# Tuning a minibinder against a response regulator

The starting design was a 90-residue minibinder set against a response regulator from Anthocerotibacteraceae. It met the target with its first strand and its first and third helices. All structures and binding outcomes here are computed predictions, not laboratory measurements.

Target sequence: MQKKLIVDQILFVDDDPAQCFLIKHCLSKDYQVTTAANVAEALVILQQLRPALVITDIVMPQASGFELAKAIQASDHAGQFPIVFISGENSLANRINSYRSGGEYFMSKPWSREELLAMVASSLRRSRNSRPLAMA

Starting binder: GEEMEITFKEAKEFFKQAQEAMRDAKKYNIPLSEKQRKVLRKFYSALAAEVKNGGDNLSDDDEVVINLSEEDFEEYAKVVEIIKKERRRR

The predicted pose of the binder on its target:
């Protein structure tokens, strides 16, 4: 019996079940993917899951992905993993708000399988290297 | 013409979403191309068959085979996004 390699866990947050299905379908070969349909569900999952990456839609009912990011930053999870925002609207305001909410990257819908895989790999690599050579 | 396996829970979720998308597209007079309308109808029809045939005989974790390809899912997801964006504008 062969020991299983460590597999990075990804939390994907989107109220759209088709997006949740597509993300799982694309990523589950290489990653363990958990999905949440809204911010409240995501926060419950985060009580028991320590993901390596959170990908969240911006526009969702009741609370936005920006509110999720703020809640994460106010919690014991602050700074523990990158947050990537995904949206059907690539406006300047959304991009600025993504970075102000602690987002590492902003991805537009529609996305390709290759774009998604590249973004995830890059975010995880950067996170592992996030202990910068301290300047101060 | 490819097929995919999904859970019965997912089939029910997609069926509900497809019903709502069709209703919203009509209610809000959302302009969809013929290709986009065709994908939406294809999703509705394929899911309706599986959800109705499964009924009381399947649990949420059972898998069903649906006559929808990965490309169909990708196009469907794009149509749902269009409907959501246009709904917000109205």

The binder's M4, I6, F14 and F73 gathered around F21 on a target helix. Nearby, binder E10 formed a salt bridge with target K24, and binder E70 lay against target H25. Further along its third helix, the binder faced the target's loops, pairing E81 with target K109 and K84 with target D15.

## 1. E13A/E74R

Binder E13 only grazed target P17, as did binder E74 with target L22. Predicted affinity following E13A/E74R turned out higher, and this became the running best.

A13 packed on the proline, while R74 lay along L22 and hydrogen-bonded to the backbone of target W111. Binder E70 also gained a hydrogen bond to target H25. Alanine plausibly suits a nonpolar ring, and arginine offers reach, but either mutation could explain the gain.

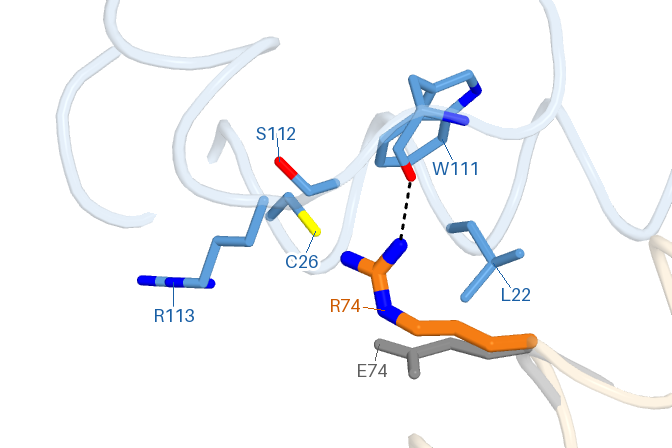
E74R near target L22, W111 and R113, with the old side chain gray, the new one orange and target residues blue. Here and below, any dashes link polar atoms that lie close in one sampled model; a bond that most other predictions lack is treated as absent in the text.

## 2. E10R/K84E

Binder E10 paired with target K24, and binder K84 now only brushed target D15 and D16. With both charges reversed, predicted binding appeared sharply diminished.

No reliable bound arrangement emerged. Repulsion is a reasonable guess, since each new side chain would face its own charge.

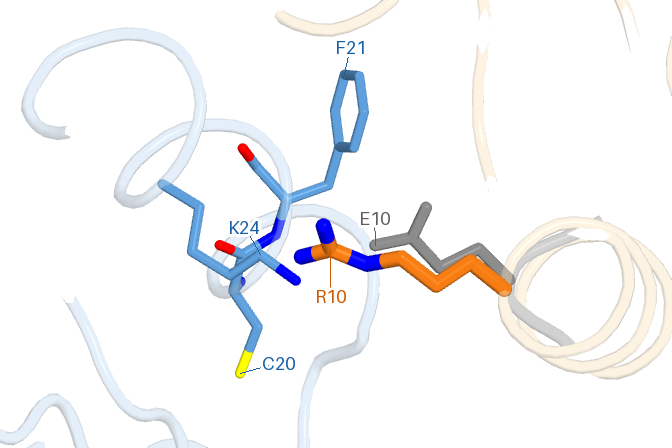
E10R, overlaid on the earlier design's pose, beside target C20, F21 and K24.

## 3. M4Y/I6Y

Binder M4 rested on target F21 and H25, and binder I6 on F21. For the binder carrying M4Y/I6Y, modelled association was strongly disfavored relative to the running best.

The tyrosines kept those partners, but binder F14 lost target A18. Two bulky rings may have shifted the fit, though the contacts hardly explain so large a drop.

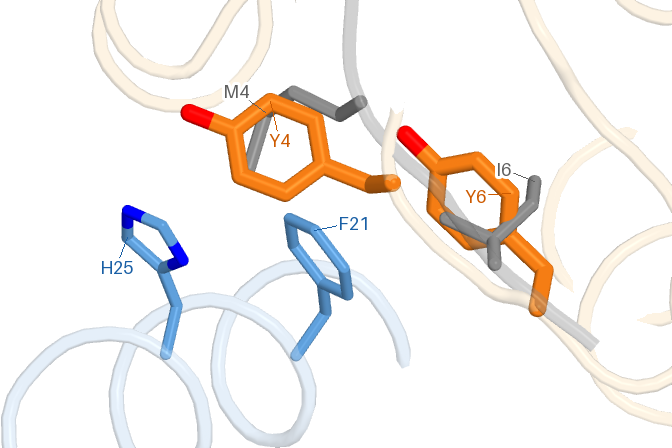
M4Y and I6Y with target F21 and H25.

## 4. E70H/A77R

Binder E70 hydrogen-bonded to target H25, while binder A77 skimmed target A18, Q19 and L22. E70H/A77R yielded a binder predicted to grip far less firmly than the running best.

H70 found no lasting partner. R77 reached A18, but binder Y76 lost that contact, M4 left H25, and R74 lost its bond to target W111. The arginine may have wedged the helix away, compounding the loss at 70.

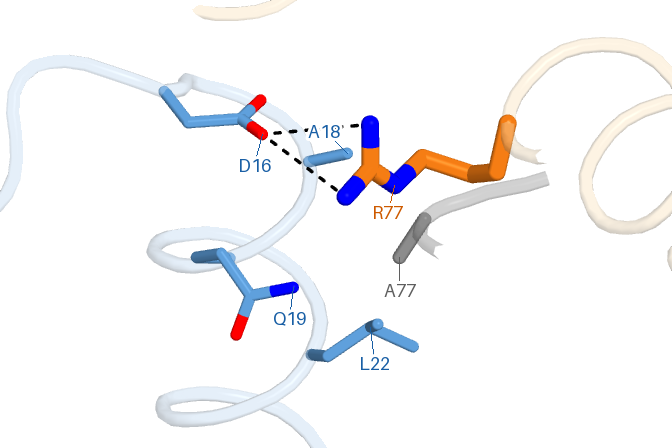
A77R among target D16, A18, Q19 and L22.

## 5. E70K/K84R

Binder E70 held target H25, and binder K84 sat at the fringe of target D15 and D16. With E70K/K84R in place, the binder underperformed the running best in the prediction.

R84 made a salt bridge with D15, but K70 had no stable contact. Binder F73 also lost target L22, and R74 its backbone bond. The new charge pair apparently could not offset these losses.

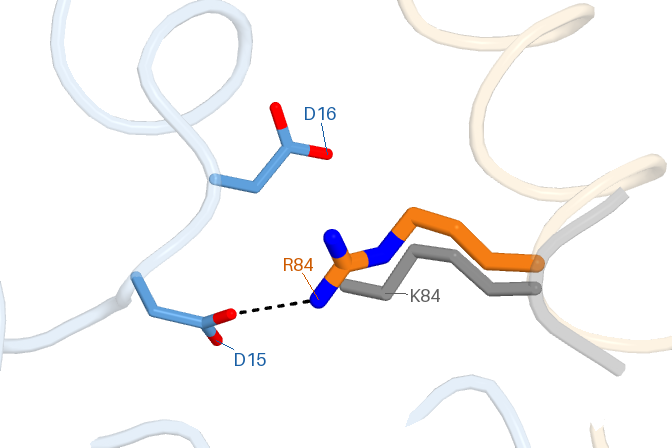
K84R beside target D15 and D16.

## 6. E70M/A77K

This design again replaced binder E70, the partner of target H25, and binder A77, which lightly touched target A18, Q19 and L22. According to the structural model, E70M/A77K greatly decreased binding.

M70 packed on target F21 and H25 without the hydrogen bond, and K77 pressed against all of alanine's neighbors. Binder M4, R74 and Y76 lost the same contacts as in design 4, again suggesting crowding at 77.

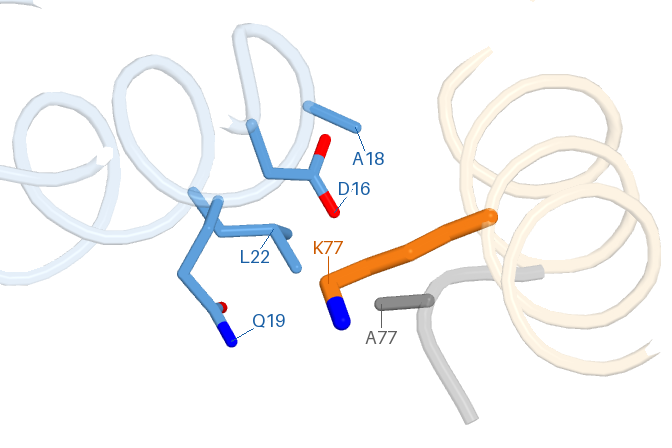
A77K among target D16, A18, Q19 and L22.

## 7. F73V/E81F

Binder F73 packed on target F21 and L22, and binder E81 paired with target K109, close to the like-charged target D16. Computed affinity following F73V/E81F turned out much lower.

V73 kept both hydrophobic partners, whereas F81 gave up K109 and lay on target G88. A nonpolar ring probably suits this charged spot poorly.

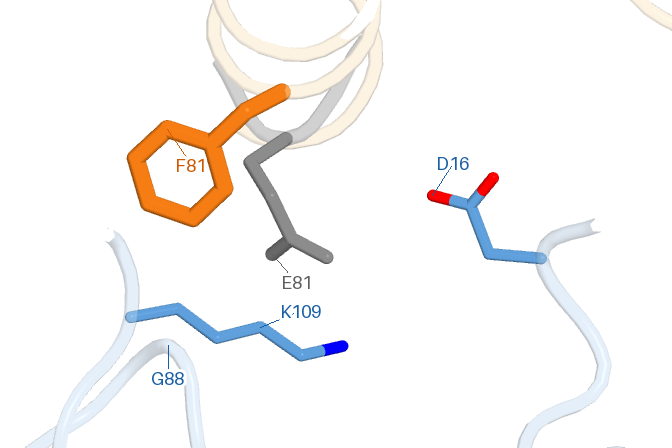
E81F near target D16, G88 and K109.

## 8. E70Q/E81W

Both binder glutamates had polar partners, E70 in target H25 and E81 in target K109. In the presence of E70Q/E81W, modelled binding appeared greatly diminished.

Q70 touched H25 without hydrogen bonding, and W81 settled on target G88. The binder also lost contacts with target L22, P110 and W111, as though the large ring had displaced the third helix, although Q70 may have contributed.

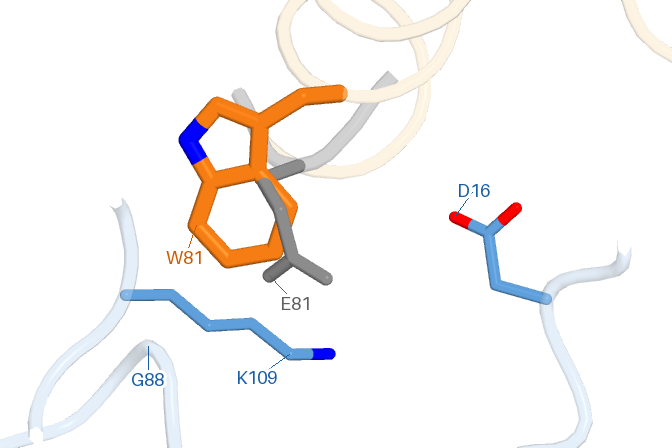
E81W near target D16, G88 and K109.

## 9. R74Q/A77Y

Binder R74 engaged target L22 and W111, while binder A77 had little contact. For the R74Q/A77Y binder, predicted association was heavily disfavored relative to the running best.

Y77 hydrogen-bonded to target Q19 and W111 and packed on L22 and P110, but Q74 made only glancing contact. Binder F14 and Q17 stopped packing on target P17, and binder Y76 left target A18. Making room for tyrosine may have unseated the surrounding interface.

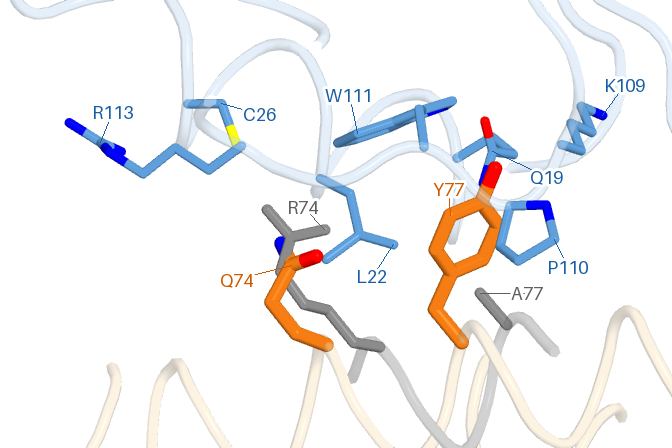
R74Q and A77Y with target Q19, L22, P110 and W111.

## 10. F14M/E81Q

Binder F14 covered target P17, A18 and F21, and binder E81 bridged to target K109. F14M/E81Q yielded a binder expected to grip about as firmly as the running best, which stayed in place.

M14 kept P17 and A18 but lost F21. Q81 traded the salt bridge for a hydrogen bond to target D16, and relief from repulsion there may have balanced the losses.

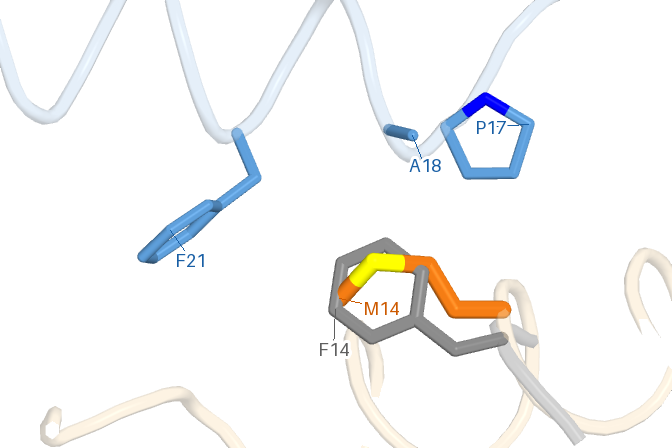
F14M against target P17, A18 and F21.

## 11. K84H/K85R

Binder K84 brushed target D15 and D16, while binder K85 hydrogen-bonded to the backbone of target G88. With K84H/K85R in place, the binder was predicted to underperform the running best.

H84 made no consistent contact, and R85 lay on target E89 instead. Losing the backbone bond, or positive charge near the aspartates, could account for this.

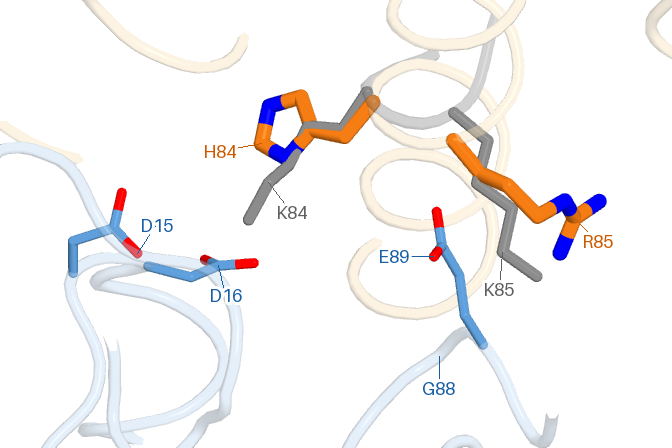
K84H and K85R near target D15, D16, G88 and E89.

## 12. I6Y/K85E

Binder I6 packed on target F21, and binder K85 held the backbone of target G88. According to the model, I6Y/K85E decreased binding.

Y6 stayed on F21, while E85 scarcely reached G88 or target E89. Glutamate cannot donate lysine's hydrogen bond and may be repelled by E89, though the tyrosine could share the blame.

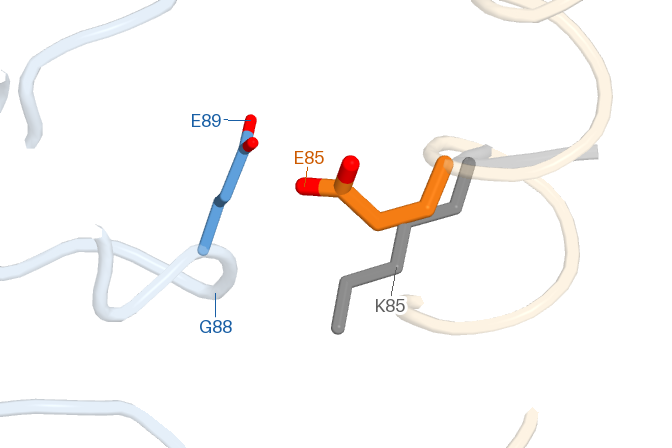
K85E beside target G88 and E89.

## 13. M4W/K84Y

Binder M4 lay on target F21 and H25, and binder K84 near target D15 and D16. Predicted affinity following M4W/K84Y turned out far lower.

The model could not place this binder with confidence. Tryptophan may fit poorly where flexible methionine sat, and tyrosine removed a charge, but no contacts were available to check either idea.

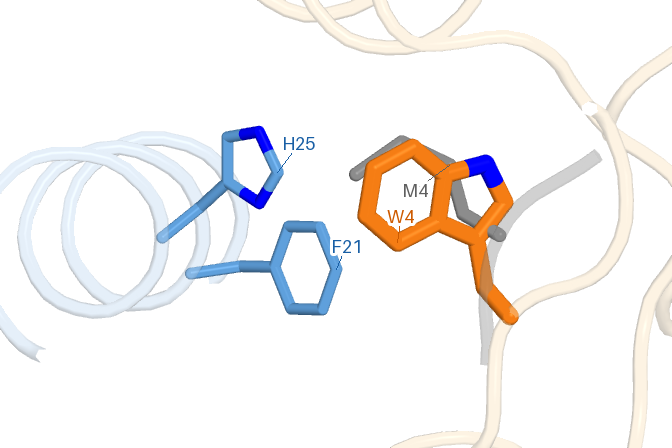
M4W with target F21 and H25.

## 14. E5M/R74I

Binder E5 grazed target F21, while binder R74 packed on target L22 and bonded to target W111. In the presence of E5M/R74I, computed binding appeared essentially unaffected, and neither mutation was kept.

M5 remained peripheral, and I74 only just reached L22. The backbone bond thus seemed dispensable here, cautioning against blaming earlier declines on its loss alone.

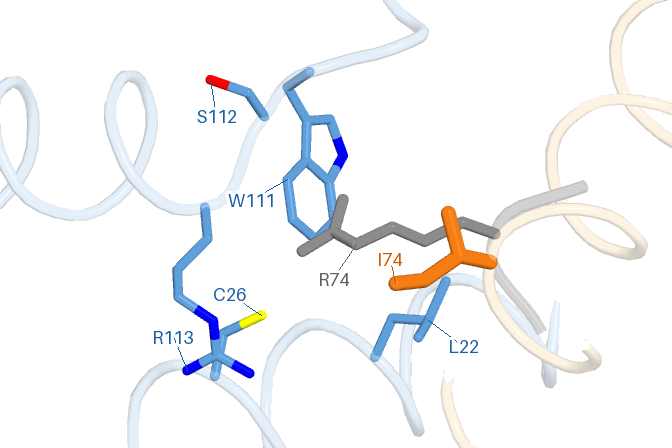
R74I near target L22, W111 and R113.

## 15. A13V/F14L

Binder A13 touched target P17, and binder F14 spanned target P17, A18 and F21. For the binder carrying A13V/F14L, modelled association was on par with the running best, which was retained.

V13 stayed on P17. L14 lost F21, but binder E10 picked it up, and binder R74 added packing on target S112 and R113. This patch seemed tolerant of different aliphatic side chains.

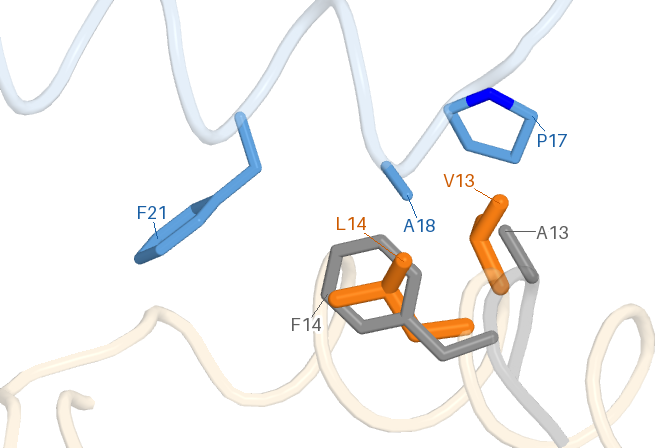
A13V and F14L against target P17, A18 and F21.

## 16. F14I/F73V

Both binder phenylalanines touched target F21, with F14 also on target P17 and A18, and F73 on target L22. F14I/F73V yielded a binder predicted to grip more firmly, and it became the running best.

I14 and V73 preserved all those contacts with less bulk, perhaps allowing a closer fit around F21. Neither was tested alone, but V73's presence here points toward E81F as the problem in design 7.

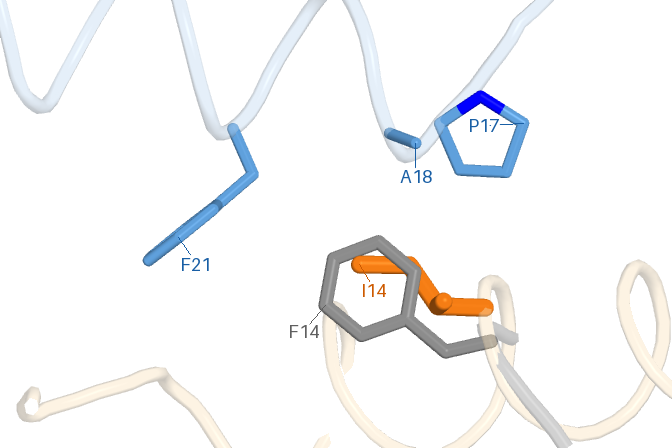
F14I against target P17, A18 and F21.

## 17. M4L/A77M

Binder M4 packed on target F21 and H25, and binder A77 now just skimmed target Q19. With M4L/A77M in place, the binder fell far short of the running best in the prediction.

No trustworthy pose was found. Crowding at 77 would fit the other enlargements there, although every design replacing M4 also fared badly.

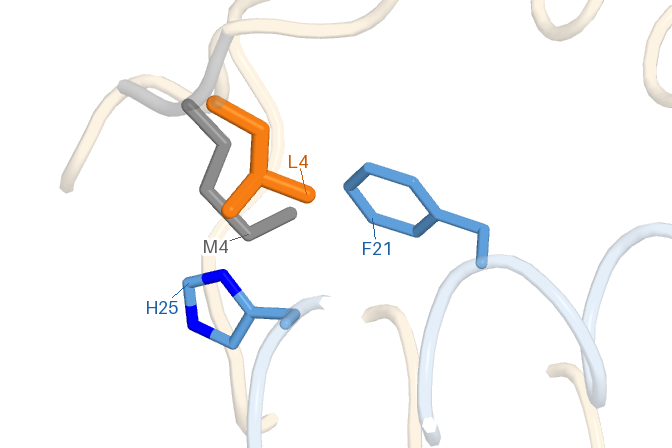
M4L, overlaid on the earlier design's pose, with target F21 and H25.

## What this target wants

The best overall was design 16, carrying E13A/F14I/F73V/E74R. It was predicted to bind far better than the start, with a confidently modelled interface.

Final binder: GEEMEITFKEAKAIFKQAQEAMRDAKKYNIPLSEKQRKVLRKFYSALAAEVKNGGDNLSDDDEVVINLSEEDVREYAKVVEIIKKERRRR

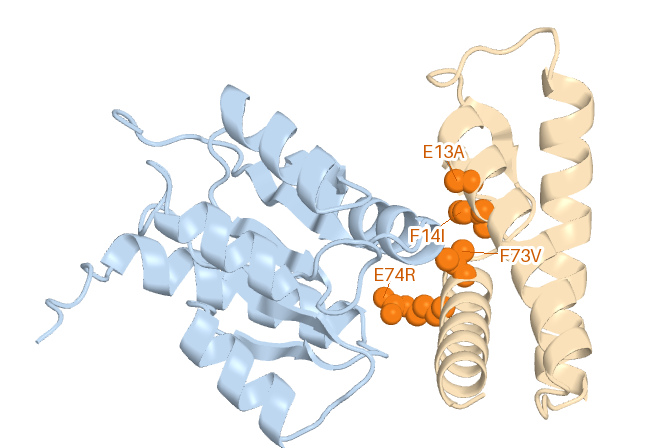
The final complex, with the target pale blue, the binder pale orange and changed side chains as orange spheres.

The predictions favor moderately sized hydrophobic side chains over target P17, A18, F21 and L22, supplied by binder M4, I6, A13, I14 and V73. They also favor keeping binder A77 small, since every larger replacement belonged to a much poorer design, even when it added contacts.

Around that core, they favor matched polar partners: binder E10 for target K24, E70 for target H25 and R113, and K85 for the target G88 backbone. Binder R74 reached target W111, although isoleucine was tolerated. Position 81 suited glutamate or glutamine, and no design replacing K84 kept pace.

The changes to avoid appear to be aromatic rings at binder positions 4, 6 and 81, bulk at 77, and charges that face their like. Because mutations always came in pairs, each single-position preference remains an inference.